# Fitting a helical minibinder to a Nocardia dioxygenase

A surface that mixes oily patches with charged side chains poses a double problem: a binder must cover the hydrophobic groups closely while leaving each polar group either a partner or access to water. The site considered here, on an isopenicillin N synthase-like dioxygenase from Nocardia, is such a surface. A 68-residue minibinder meets it with two helices.

Target sequence: MSDKETSDAVSDFGAPETDRAYSGYTLVESHEDNFDDDFRPQVCDMADLRGTPAARDRFIDQLGTAMVDVGIAILTGHGIGADELQAIDRNALNIFTTVPEDQKMKFVSTDCAYGEPYYLGYVPLQESMPALPHAVEAWEFDRSAFRITGEDADVALGHWPDEKYESAFRKFWHACEELTQQLGRALLQYLDVDPSLYDQNISPTNDVLRLNHYPPISSPLEDLASPARVLSHEDYGLLSLMTGSPVEGLQVYRPQNEAWSRVYTPADSLVVISGKWLGYISDNRFRACTHRVSVPRDPAQRAAPRVTVLYTLHPYEAAILEVLPGFQPERPPISGKEFMTKVADRLSERCRNMTSPNTSGPAGVRPSINGAW

Starting binder sequence: SRRELKSLMFKMIGLMHKINFLMIMLDMVRRKGKKSEKDIEMIEMLVEELRKLLPKLEETIRKVKEAS

Modelled complex:
């Protein structure tokens, strides 16, 4: 078995969003995109998990099929009340819009050594997508930001501009922990894998709560340089739960018809979005969801803020990532640390190639390593 | 320590996201058929920034690989 075969297997999961199986990939919405706005993500009602055996089987089949098809589903019956979701949306908006800028800036991630950003903390609008005029500002938290068992309460409160925000999101964190464990187990059942392997091989995870604020767009429509707010990508993690929003933005790529779909996300639902880790453990039976965020078509929606709250499962650094039993047993297992460093090494190599003297000049278009660069 | 490794992993991920974004923007500007003076300045700025970030990512990868 050659090193090339092992490297190729890792590259299928570790490549950034520009290394895709489908040729129709685009980073930014354009008039040349093929759109299928009739697509509706599968609705999965978690009340079915508490129902008859047939109802449970239906939920598992619906969720699993959705993760095979696109990597997105709409979750209902999740047990989070409508008033609680409204409070989550309100607090997510308020932390960005009522906390003074100079106070938010105190929470900006700092580099550990040489001034590069940390992943966690406040991400100012310009830092999230430096070249995009209408991007997103964000705030990211891990478990240490919450007053929960095993965490230091004073350290936790230090992550927030006001204790009320920690309190508001702590209950949501616990709900998402429980929900994602149920979803993970259901996905293993879909694959005919013992769901207890979720606790053995996947959990615990390094979870992140991310608050996104897309500010209202005040510029005249004709002055928009780009419709992009978040470039097309696939998440690295296992899956994410995202709150719904009445304001348009989320688009998903459907390889089946090589089209983008604008996704309606009901405010009283959660959106399940798959990542590359889920693809890895299932030998690509499950698809990592390719998605992006664009400016709303409706002027009234463009004039309104958009907020989303995401709960994302990242690999624990000591976790062993391997293909589940019954799939490709010849692929060697790797730790979460090893998986991410291989992804990082590939990105580093590509960056070096793009910035070499023979490709770095002001000259015309240069082909990328993956054809899209 | 485990806390130190977790912090290094998140730093690595943050650098990866920023570098990937800048690489995508660089590729987009380079693929334009007719380039303005601002486009040329953008290419130079993106290359310079990527050249600053790349050693930081490589050092962070090394630290992650060495951490236990």
């Amino acid at each position: 078995m050659s090193d090339k075969e092992t490297s190729d297997a890792v590259s299928d999961f570790g490549a950034p969003e520009t290394d895709r199986a489908y040729s129709g990939y685009t980073l930014v919405e354009s008039h040349e995109d093929n759109f299928d706005d009739d697509f509706r993500p599968q609705v999965c009602d978690m009340a079915d998990l508490r129902g008859t055996p047939a109802a449970r089987d239906r939920f598992i089949d619906q969720l699993g099929t959705a993760m095979v098809d696109v990597g997105i589903a709409i979750l209902t019956g999740h047990g989070i009340g409508a008033d609680e979701l409204q409070a989550i949306d309100r607090n997510a908006l308020n932390i960005f819009t009522t906390v003074p800028e100079d106070q938010k800036m105190k929470f900006v991630s700092t580099d550990c050594a040489y001034g590069e950003p940390y992943y966690l903390g406040y991400v100012p609008l310009q830092e999230s997508m430096p070249a995009l005029p209408h991007a997103v500002e964000a705030w990211e938290f891990d478990r240490s930001a919450f007053r929960i068992t095993g965490e230091d309460a004073d350290v936790a409160l230090g992550h927030w501009p006001d204790e009320k925000y920690e309190s508001a999101f702590r209950k949501f964190w616990h709900a998402c922990e429980e929900l994602t464990q149920q979803l993970g187990r259901a996905l293993l059942q879909y694959l005919d894998v013992d769901p207890s392997l979720y606790d053995q091989n996947i959990s615990p995870t390094n979870d992140v709560l991310r608050l996104n604020h897309y500010p209202p767009i005040s510029s005249p429509l004709e002055d928009l340089a780009s419709p992009a707010r978040v470039l097309s990508h696939e998440d690295y993690g296992l899956l994410s739960l995202m709150t719904g929003s009445p304001v348009e933005g989320l688009q998903v790529y459907r390889p089946q018809n090589e089209a983008w779909s604008r996704v309606y996300t009901p405010a009283d639902s959660l959106v399940v979005i798959s990542g590359k880790w889920l693809g890895y453990i299932s030998d690509n039976r499950f698809r990592a969801c390719t998605h992006r965020v664009s400016v709303p078509r409706d002027p009234a929606q463009r004039a309104a803020p958009r907020v989303t709250v995401l709960y994302t499962l990242h690999p624990y650094e000591a976790a062993i990532l391997e293909v589940l039993p019954g799939f490709q047993p010849e692929r060697p297992p790797i730790s979460g640390k090893e998986f991410m460093t291989k992804v990082a090494d590939r990105l580093s190599e590509r960056c070096r190639n793009m910035t070499s003297p023979n490709t770095s000049g002001p000259a015309g278009v240069r082909p990328s390593i993956n054809g899209a660069w | 320590s485990r806390r130190e490794l977790k912090s290094l992993m998140f730093k690595m991920i943050g650098l990866m996201h920023k570098i990937n974004f800048l690489m995508i923007m660089l590729d987009m500007v380079r693929r334009k058929g007719k380039k303005s003076e601002k486009d040329i300045e953008m290419i130079e700025m993106l290359v310079e920034e990527l050249r600053k970030l790349l050693p930081k990512l490589e050092e962070t990868i090394r630290k992650v690989k060495e951490a236990s």

All structures and binding effects here are computed estimates that await experimental testing. Each variant is built from and compared with the baseline, the best design up to that point. Edits always refer to binder residues.

## 1. M23→L

Problem: Does M23→L, in helix 1, reduce the binder's predicted affinity?

Solution: No, predicted affinity increases, and this variant becomes the baseline. Methionine lies against target L347, R350, C351 and M354, and leucine keeps all but L347. The contacts alone do not explain the gain, but leucine is less flexible and may cover this helical patch at a lower cost in lost motion.

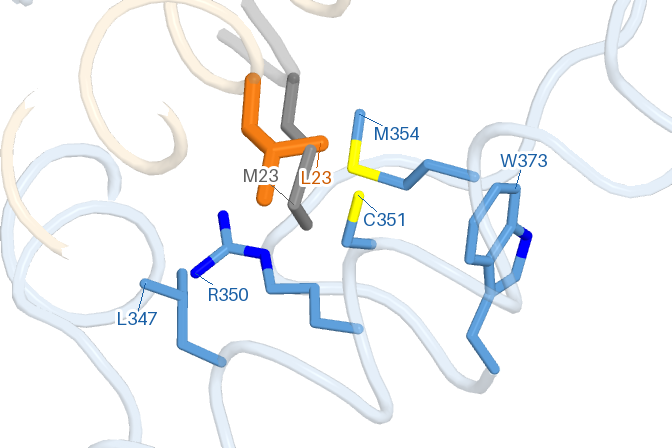
Binder edit M23→L beside target L347, R350, C351 and M354, with the old side chain gray, the new one orange and target residues blue. In every panel, a dashed line is a polar contact in that particular model; the discussion ignores those that don't recur across predictions.

## 2. K18→N/K56→M

Problem: Is the binder expected to be worse than the baseline after K18→N/K56→M?

Solution: Yes, it is expected to bind far worse. Binder K18, in helix 1, forms a salt bridge with target E127, and binder K56, in helix 2, forms one with target E116. The asparagine finds no lasting partner, the methionine only grazes target E116 and P117, and the binder shifts position. Lost charge pairing is a likely cause, though neither edit is tested alone.

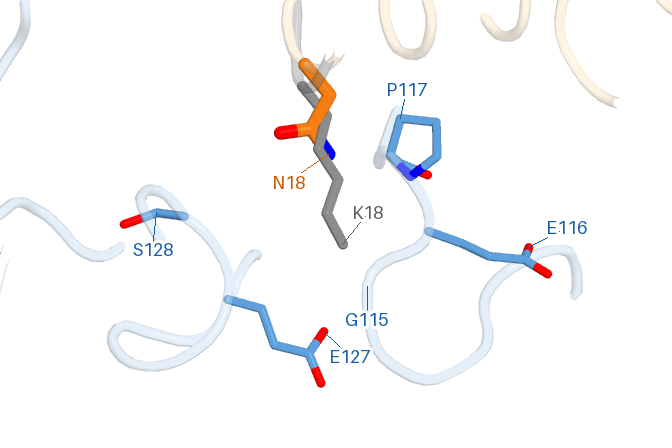
Binder edit K18→N with target E116, P117 and E127.

## 3. R30→H

Problem: Is the R30→H variant predicted to strengthen or weaken binding?

Solution: It is predicted to weaken binding greatly. Late in helix 1, binder R30 hydrogen-bonds to the backbone of target M354, T359 and S360. The histidine variant cannot be placed reliably on the target. Its shorter, mostly neutral side chain probably cannot match arginine's reach and spread of hydrogen-bond donors.

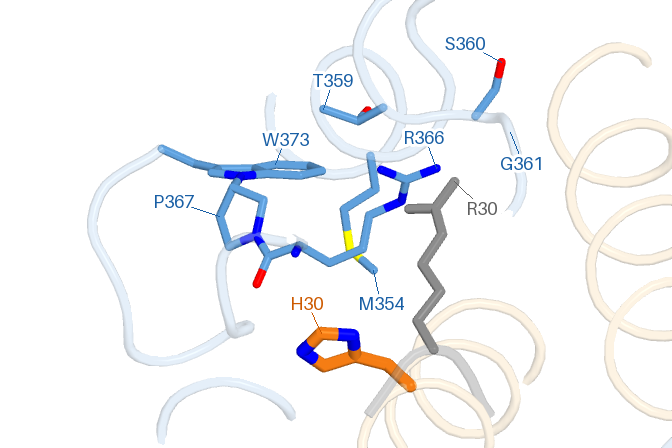
Binder edit R30→H, laid onto the baseline pose, near target M354, T359 and S360.

## 4. L23→M/V64→I

Problem: Does L23→M/V64→I give the target a stronger predicted partner than the baseline?

Solution: No, the predicted partner is weaker. Binder M23 regains its contact with target L347. Late in helix 2, binder I64 touches target K337 and T341 as valine does, but the backbone hydrogen bond to K337 disappears, as does the contact of binder K65 with T341. Undoing the leucine edit could account for the decline, so the isoleucine's own effect is uncertain.

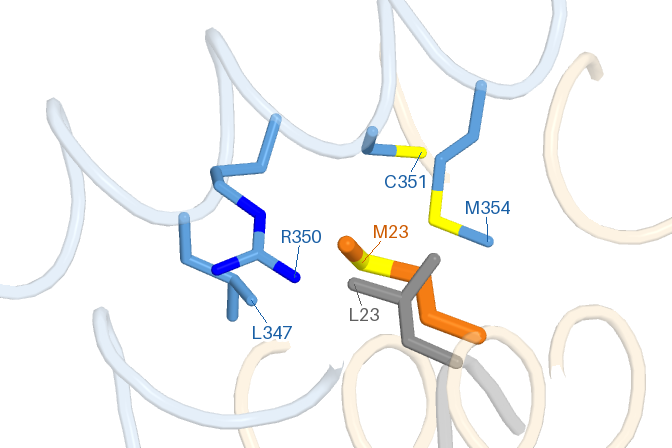
Binder edit L23→M with target L347, R350, C351 and M354.

## 5. F10→V

Problem: Is predicted binding lost with F10→V?

Solution: Yes, predicted binding declines. From helix 1, binder F10 reaches target Y119 and L120 in a loop and N206 and V208 in a strand. Valine keeps only the loop contacts, and binder helix 2 also loses its hold on target S360 and P362. Hydrophobic character alone seems insufficient here without the ring's reach.

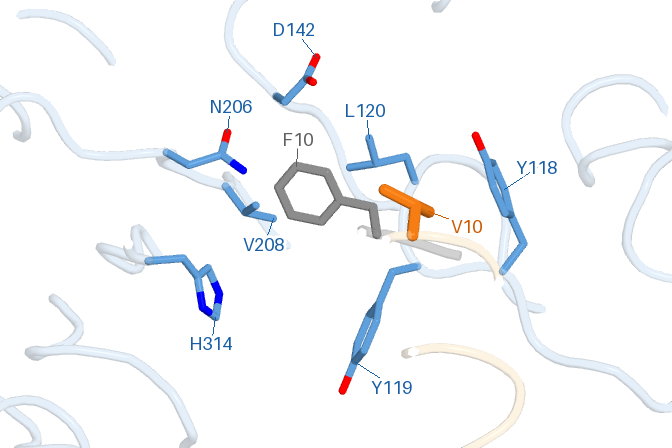
Binder edit F10→V among target Y119, L120, N206 and V208.

## 6. K56→E

Problem: Does K56→E give better computed affinity than the baseline has?

Solution: No, computed affinity is much poorer. The edit reverses the charge that pairs with target E116, and no dependable bound arrangement emerges. Repulsion between the glutamates is a reasonable inference. Together with variant 2, this suggests that helix 2 benefits from a positive charge here.

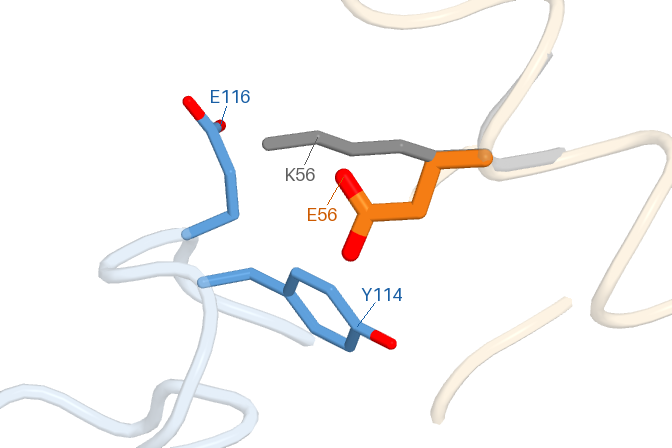
Binder edit K56→E, overlaid on the baseline pose, near target Y114 and E116.

## 7. R2→W/F10→S

Problem: Does R2→W/F10→S, both in helix 1, lower the modelled affinity?

Solution: Yes, modelled affinity falls sharply. Binder R2 hydrogen-bonds to target Y316, whereas tryptophan rests against target E317, G336, K337 and M340. Serine gives up the packing of binder F10 and merely brushes target Y119. The binder moves, and its K18 loses the salt bridge to target E127. Losing the phenyl ring probably hurts, as in variant 5, but the tryptophan may contribute too.

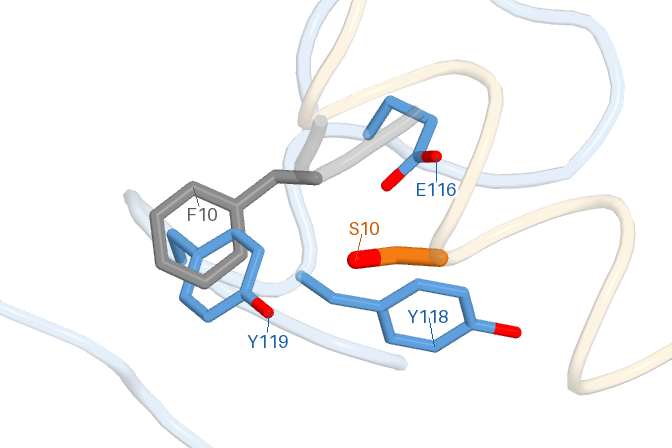
Binder edit F10→S, with the old binder laid onto the new pose, near target E116, Y118 and Y119.

## 8. M16→I/L50→V

Problem: After M16→I/L50→V, is the design predicted to bind worse than the baseline?

Solution: Yes, it is predicted to bind far worse. Binder M16, in helix 1, nestles among target Y236, M340, V343, A344 and L347, while binder L50, in helix 2, covers target C351 and T355. The variant's placement is too uncertain to assign new contacts. Both replacements branch close to the backbone, which may cost reach and helix stability, but their effects cannot be separated.

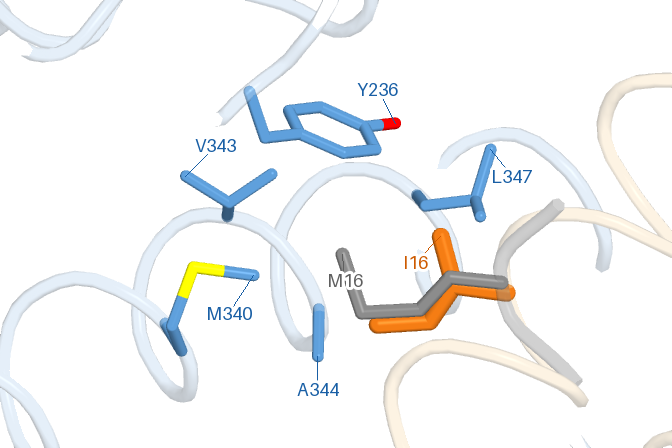
Binder edit M16→I, laid onto the baseline pose, among target Y236, M340, V343, A344 and L347.

## 9. M42→H

Problem: Is M42→H expected to strengthen or weaken binding?

Solution: It is expected to weaken binding severely. Binder M42, in helix 2, touches target A131, and with histidine there is no convincing model of the complex. So modest a contact does not readily explain so large a loss. A polar ring may suit the spot poorly or disturb packing within the binder.

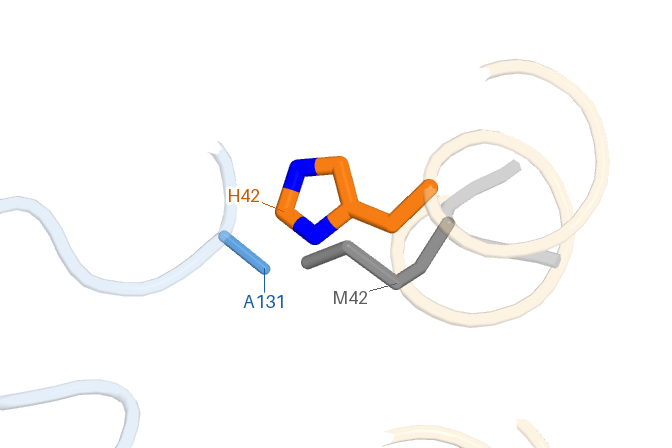
Binder edit M42→H, superimposed on the baseline pose, beside target A131.

## 10. R3→K/F21→W

Problem: Would R3→K/F21→W, both in helix 1, give the target a stronger partner in the predictions?

Solution: No, the predicted partner is much weaker. Binder R3 has no consistent target contact, while binder F21 sits against target M129 and L231. The variant has no reliable docking position. Tryptophan's larger ring may crowd these target loops, although an effect of the lysine cannot be excluded.

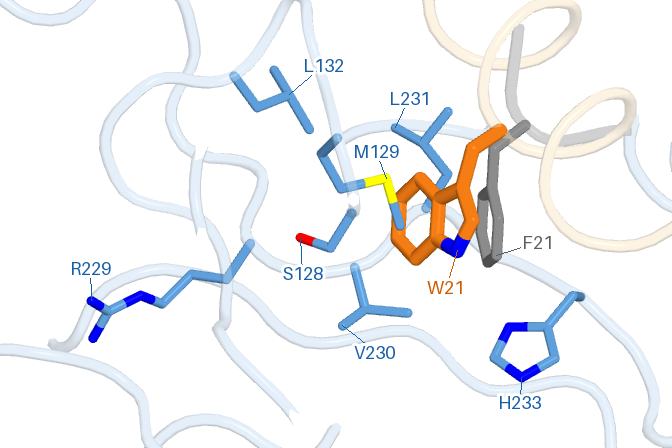
Binder edit F21→W, laid onto the baseline pose, near target M129, L132, L231 and H233.

## 11. M9→Y/A67→Y

Problem: Is any computed binding lost with M9→Y/A67→Y?

Solution: No, computed binding is about the same, so the baseline still carries only M23→L. In helix 1, binder Y9 keeps methionine's contacts with target E317 and M340 but drops K337. In the terminal loop, binder Y67 preserves alanine's backbone hydrogen bond to target K337, which needs no particular side chain. Both positions appear to have room for a ring, although helix 2 loses contacts with target S360 and P362, and opposing effects could cancel.

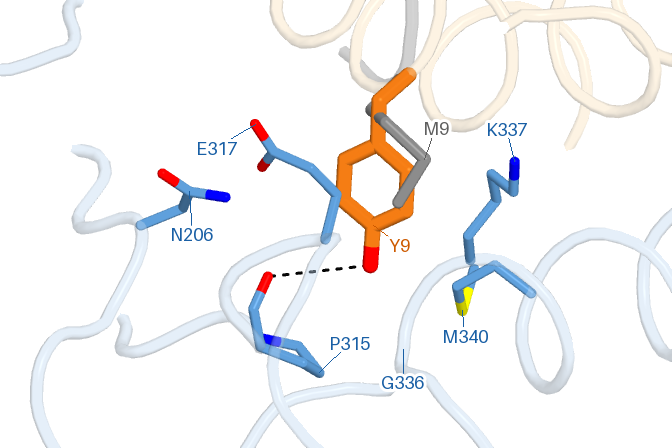
Binder edit M9→Y with target E317, K337 and M340.

## 12. L23→M/I24→K

Problem: Does L23→M/I24→K improve on the baseline's predicted affinity?

Solution: No, predicted affinity is far poorer. In helix 1, binder I24 meets target L27 and L231, next to the patch that binder L23 covers. The new side chains cannot be positioned with confidence. Returning to methionine is already unfavorable, and placing a charge against the target's leucines plausibly adds to the penalty.

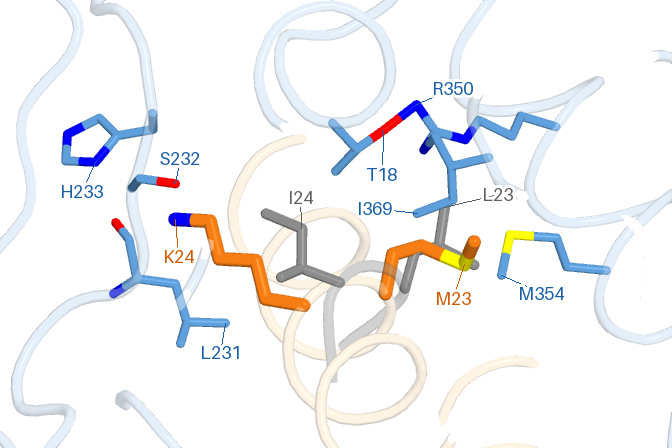
Binder edits L23→M/I24→K, overlaid on the baseline pose, near target L231, H233, R350 and M354.

## 13. K35→F/V64→I

Problem: Does K35→F/V64→I reduce the expected affinity?

Solution: Yes, expected affinity drops steeply. Binder K35, in the loop between the helices, has no stable target partner, while binder V64 touches target K337 and T341. The variant yields no trustworthy complex, so contacts cannot explain the result. The same isoleucine accompanies a smaller loss in variant 4, which hints that phenylalanine suits the loop poorly, though neither edit is isolated.

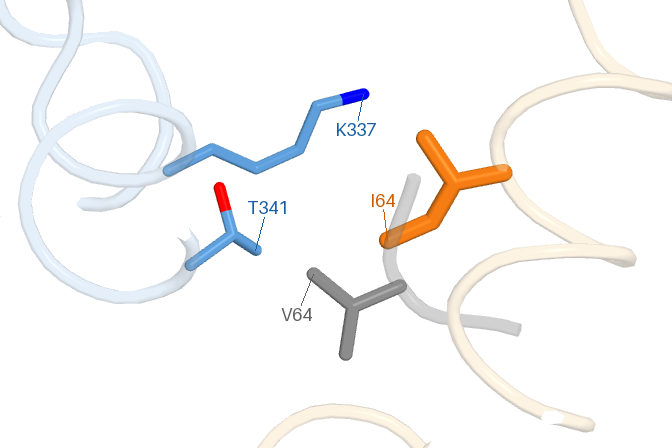
Binder edit V64→I, laid onto the baseline pose, beside target K337 and T341.

## 14. S7→A/N20→E

Problem: Is the binder predicted to be worse than the baseline after S7→A/N20→E, both in helix 1?

Solution: No, it is predicted to bind better, and both edits join M23→L in the baseline. Binder S7 only skims target Y118, whereas alanine settles against target P117 and Y118. Binder E20 keeps asparagine's contact with target L347, reaches target W373 and hydrogen-bonds to target Y236. Elsewhere, binder R51 loses a hydrogen bond to target S360. Added packing, the new polar bond and the greater helix preference of both replacements may all help, but neither edit can take the credit alone.

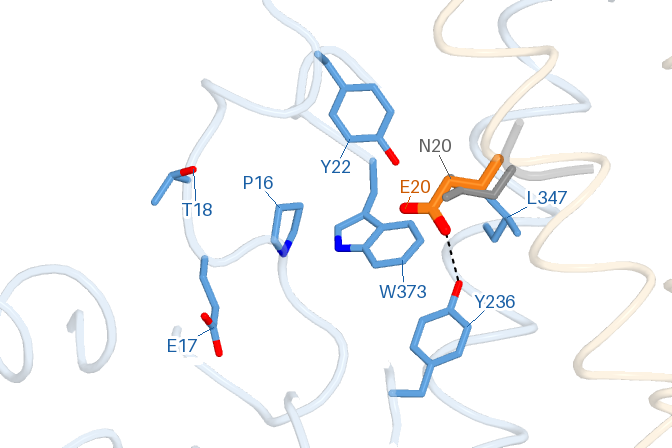
Binder edit N20→E with target Y22, Y236, L347 and W373.

## 15. F10→Y/L23→M

Problem: Is the F10→Y/L23→M variant modelled as strengthening or weakening binding?

Solution: It is modelled as weakening binding greatly. In this baseline, binder F10 contacts target L120, N206, V208 and H314. Tyrosine keeps L120 but trades the others for target Y119 and D142, while binder M23 again adds target L347. The methionine probably explains part of the loss, and the hydroxyl may keep the ring from sitting against the target strands.

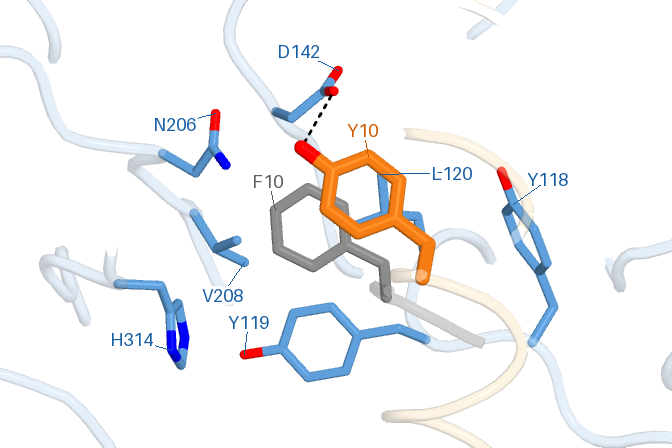
Binder edit F10→Y among target Y119, L120, D142, N206, V208 and H314.

## 16. K65→Y

Problem: Does K65→Y offer the target a stronger predicted partner than the baseline?

Solution: No, the predicted partner is weaker. Near the end of helix 2, binder K65 lies against target T341 and forms a salt bridge with target D345. Tyrosine keeps the packing but offers D345 a neutral hydrogen bond, and binder E58 loses its hydrogen bond to target S348. A charge pair seems to serve this acidic spot better.

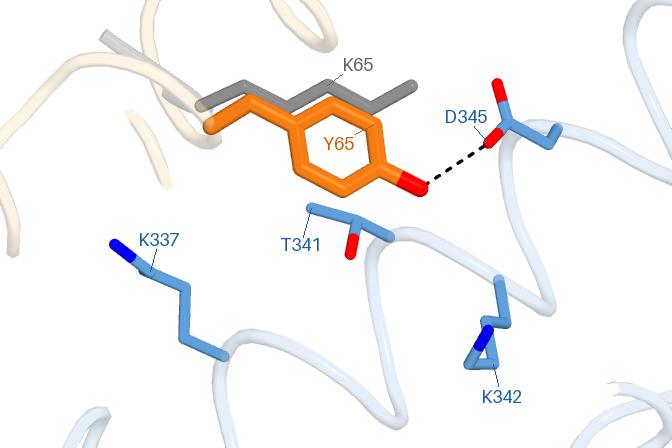
Binder edit K65→Y beside target T341 and D345.

## What this target wants from a binder

The best design is variant 14, which carries S7→A/N20→E/M23→L and is predicted to bind far better than the start.

Final binder sequence: SRRELKALMFKMIGLMHKIEFLLIMLDMVRRKGKKSEKDIEMIEMLVEELRKLLPKLEETIRKVKEAS

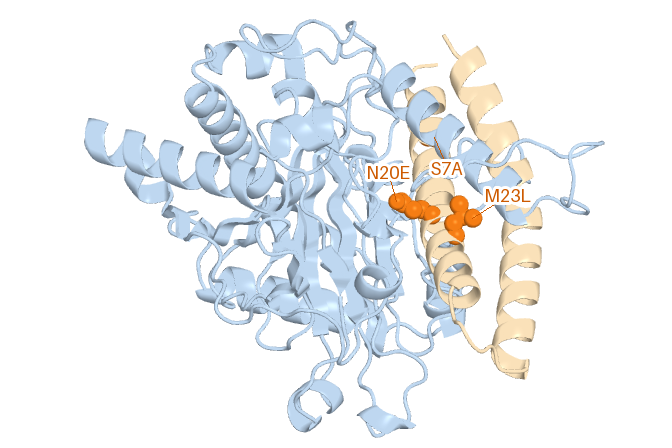
The final complex, with the target pale blue, the binder pale orange and side chains that differ from the start as orange spheres.

The predictions favor a closely fitted hydrophobic face on helix 1. The clearest preferences are phenylalanine at binder position 10, reaching target N206 and V208, and leucine at 23, against target R350, C351 and M354. Paired edits also support keeping binder M16, F21 and I24, along with L50 on helix 2. Alanine at 7 and glutamate at 20 are favored together, the glutamate bonding to target Y236.

Around that face, the predictions favor long, positive side chains: binder R30 for the target backbone at M354, binder K56 near target E116, binder K65 for target D345 and, less certainly, binder K18 for target E127. Methionine is preferred to histidine at binder position 42, while positions 9 and 67 tolerate tyrosine as a pair.

The predictions argue against shrinking the ring at position 10 and against removing or reversing those positive charges. More tentatively, they disfavor a hydroxyl on that ring, a larger ring at 21, β-branched residues at 16 and 50, lysine at 24 and phenylalanine at loop position 35.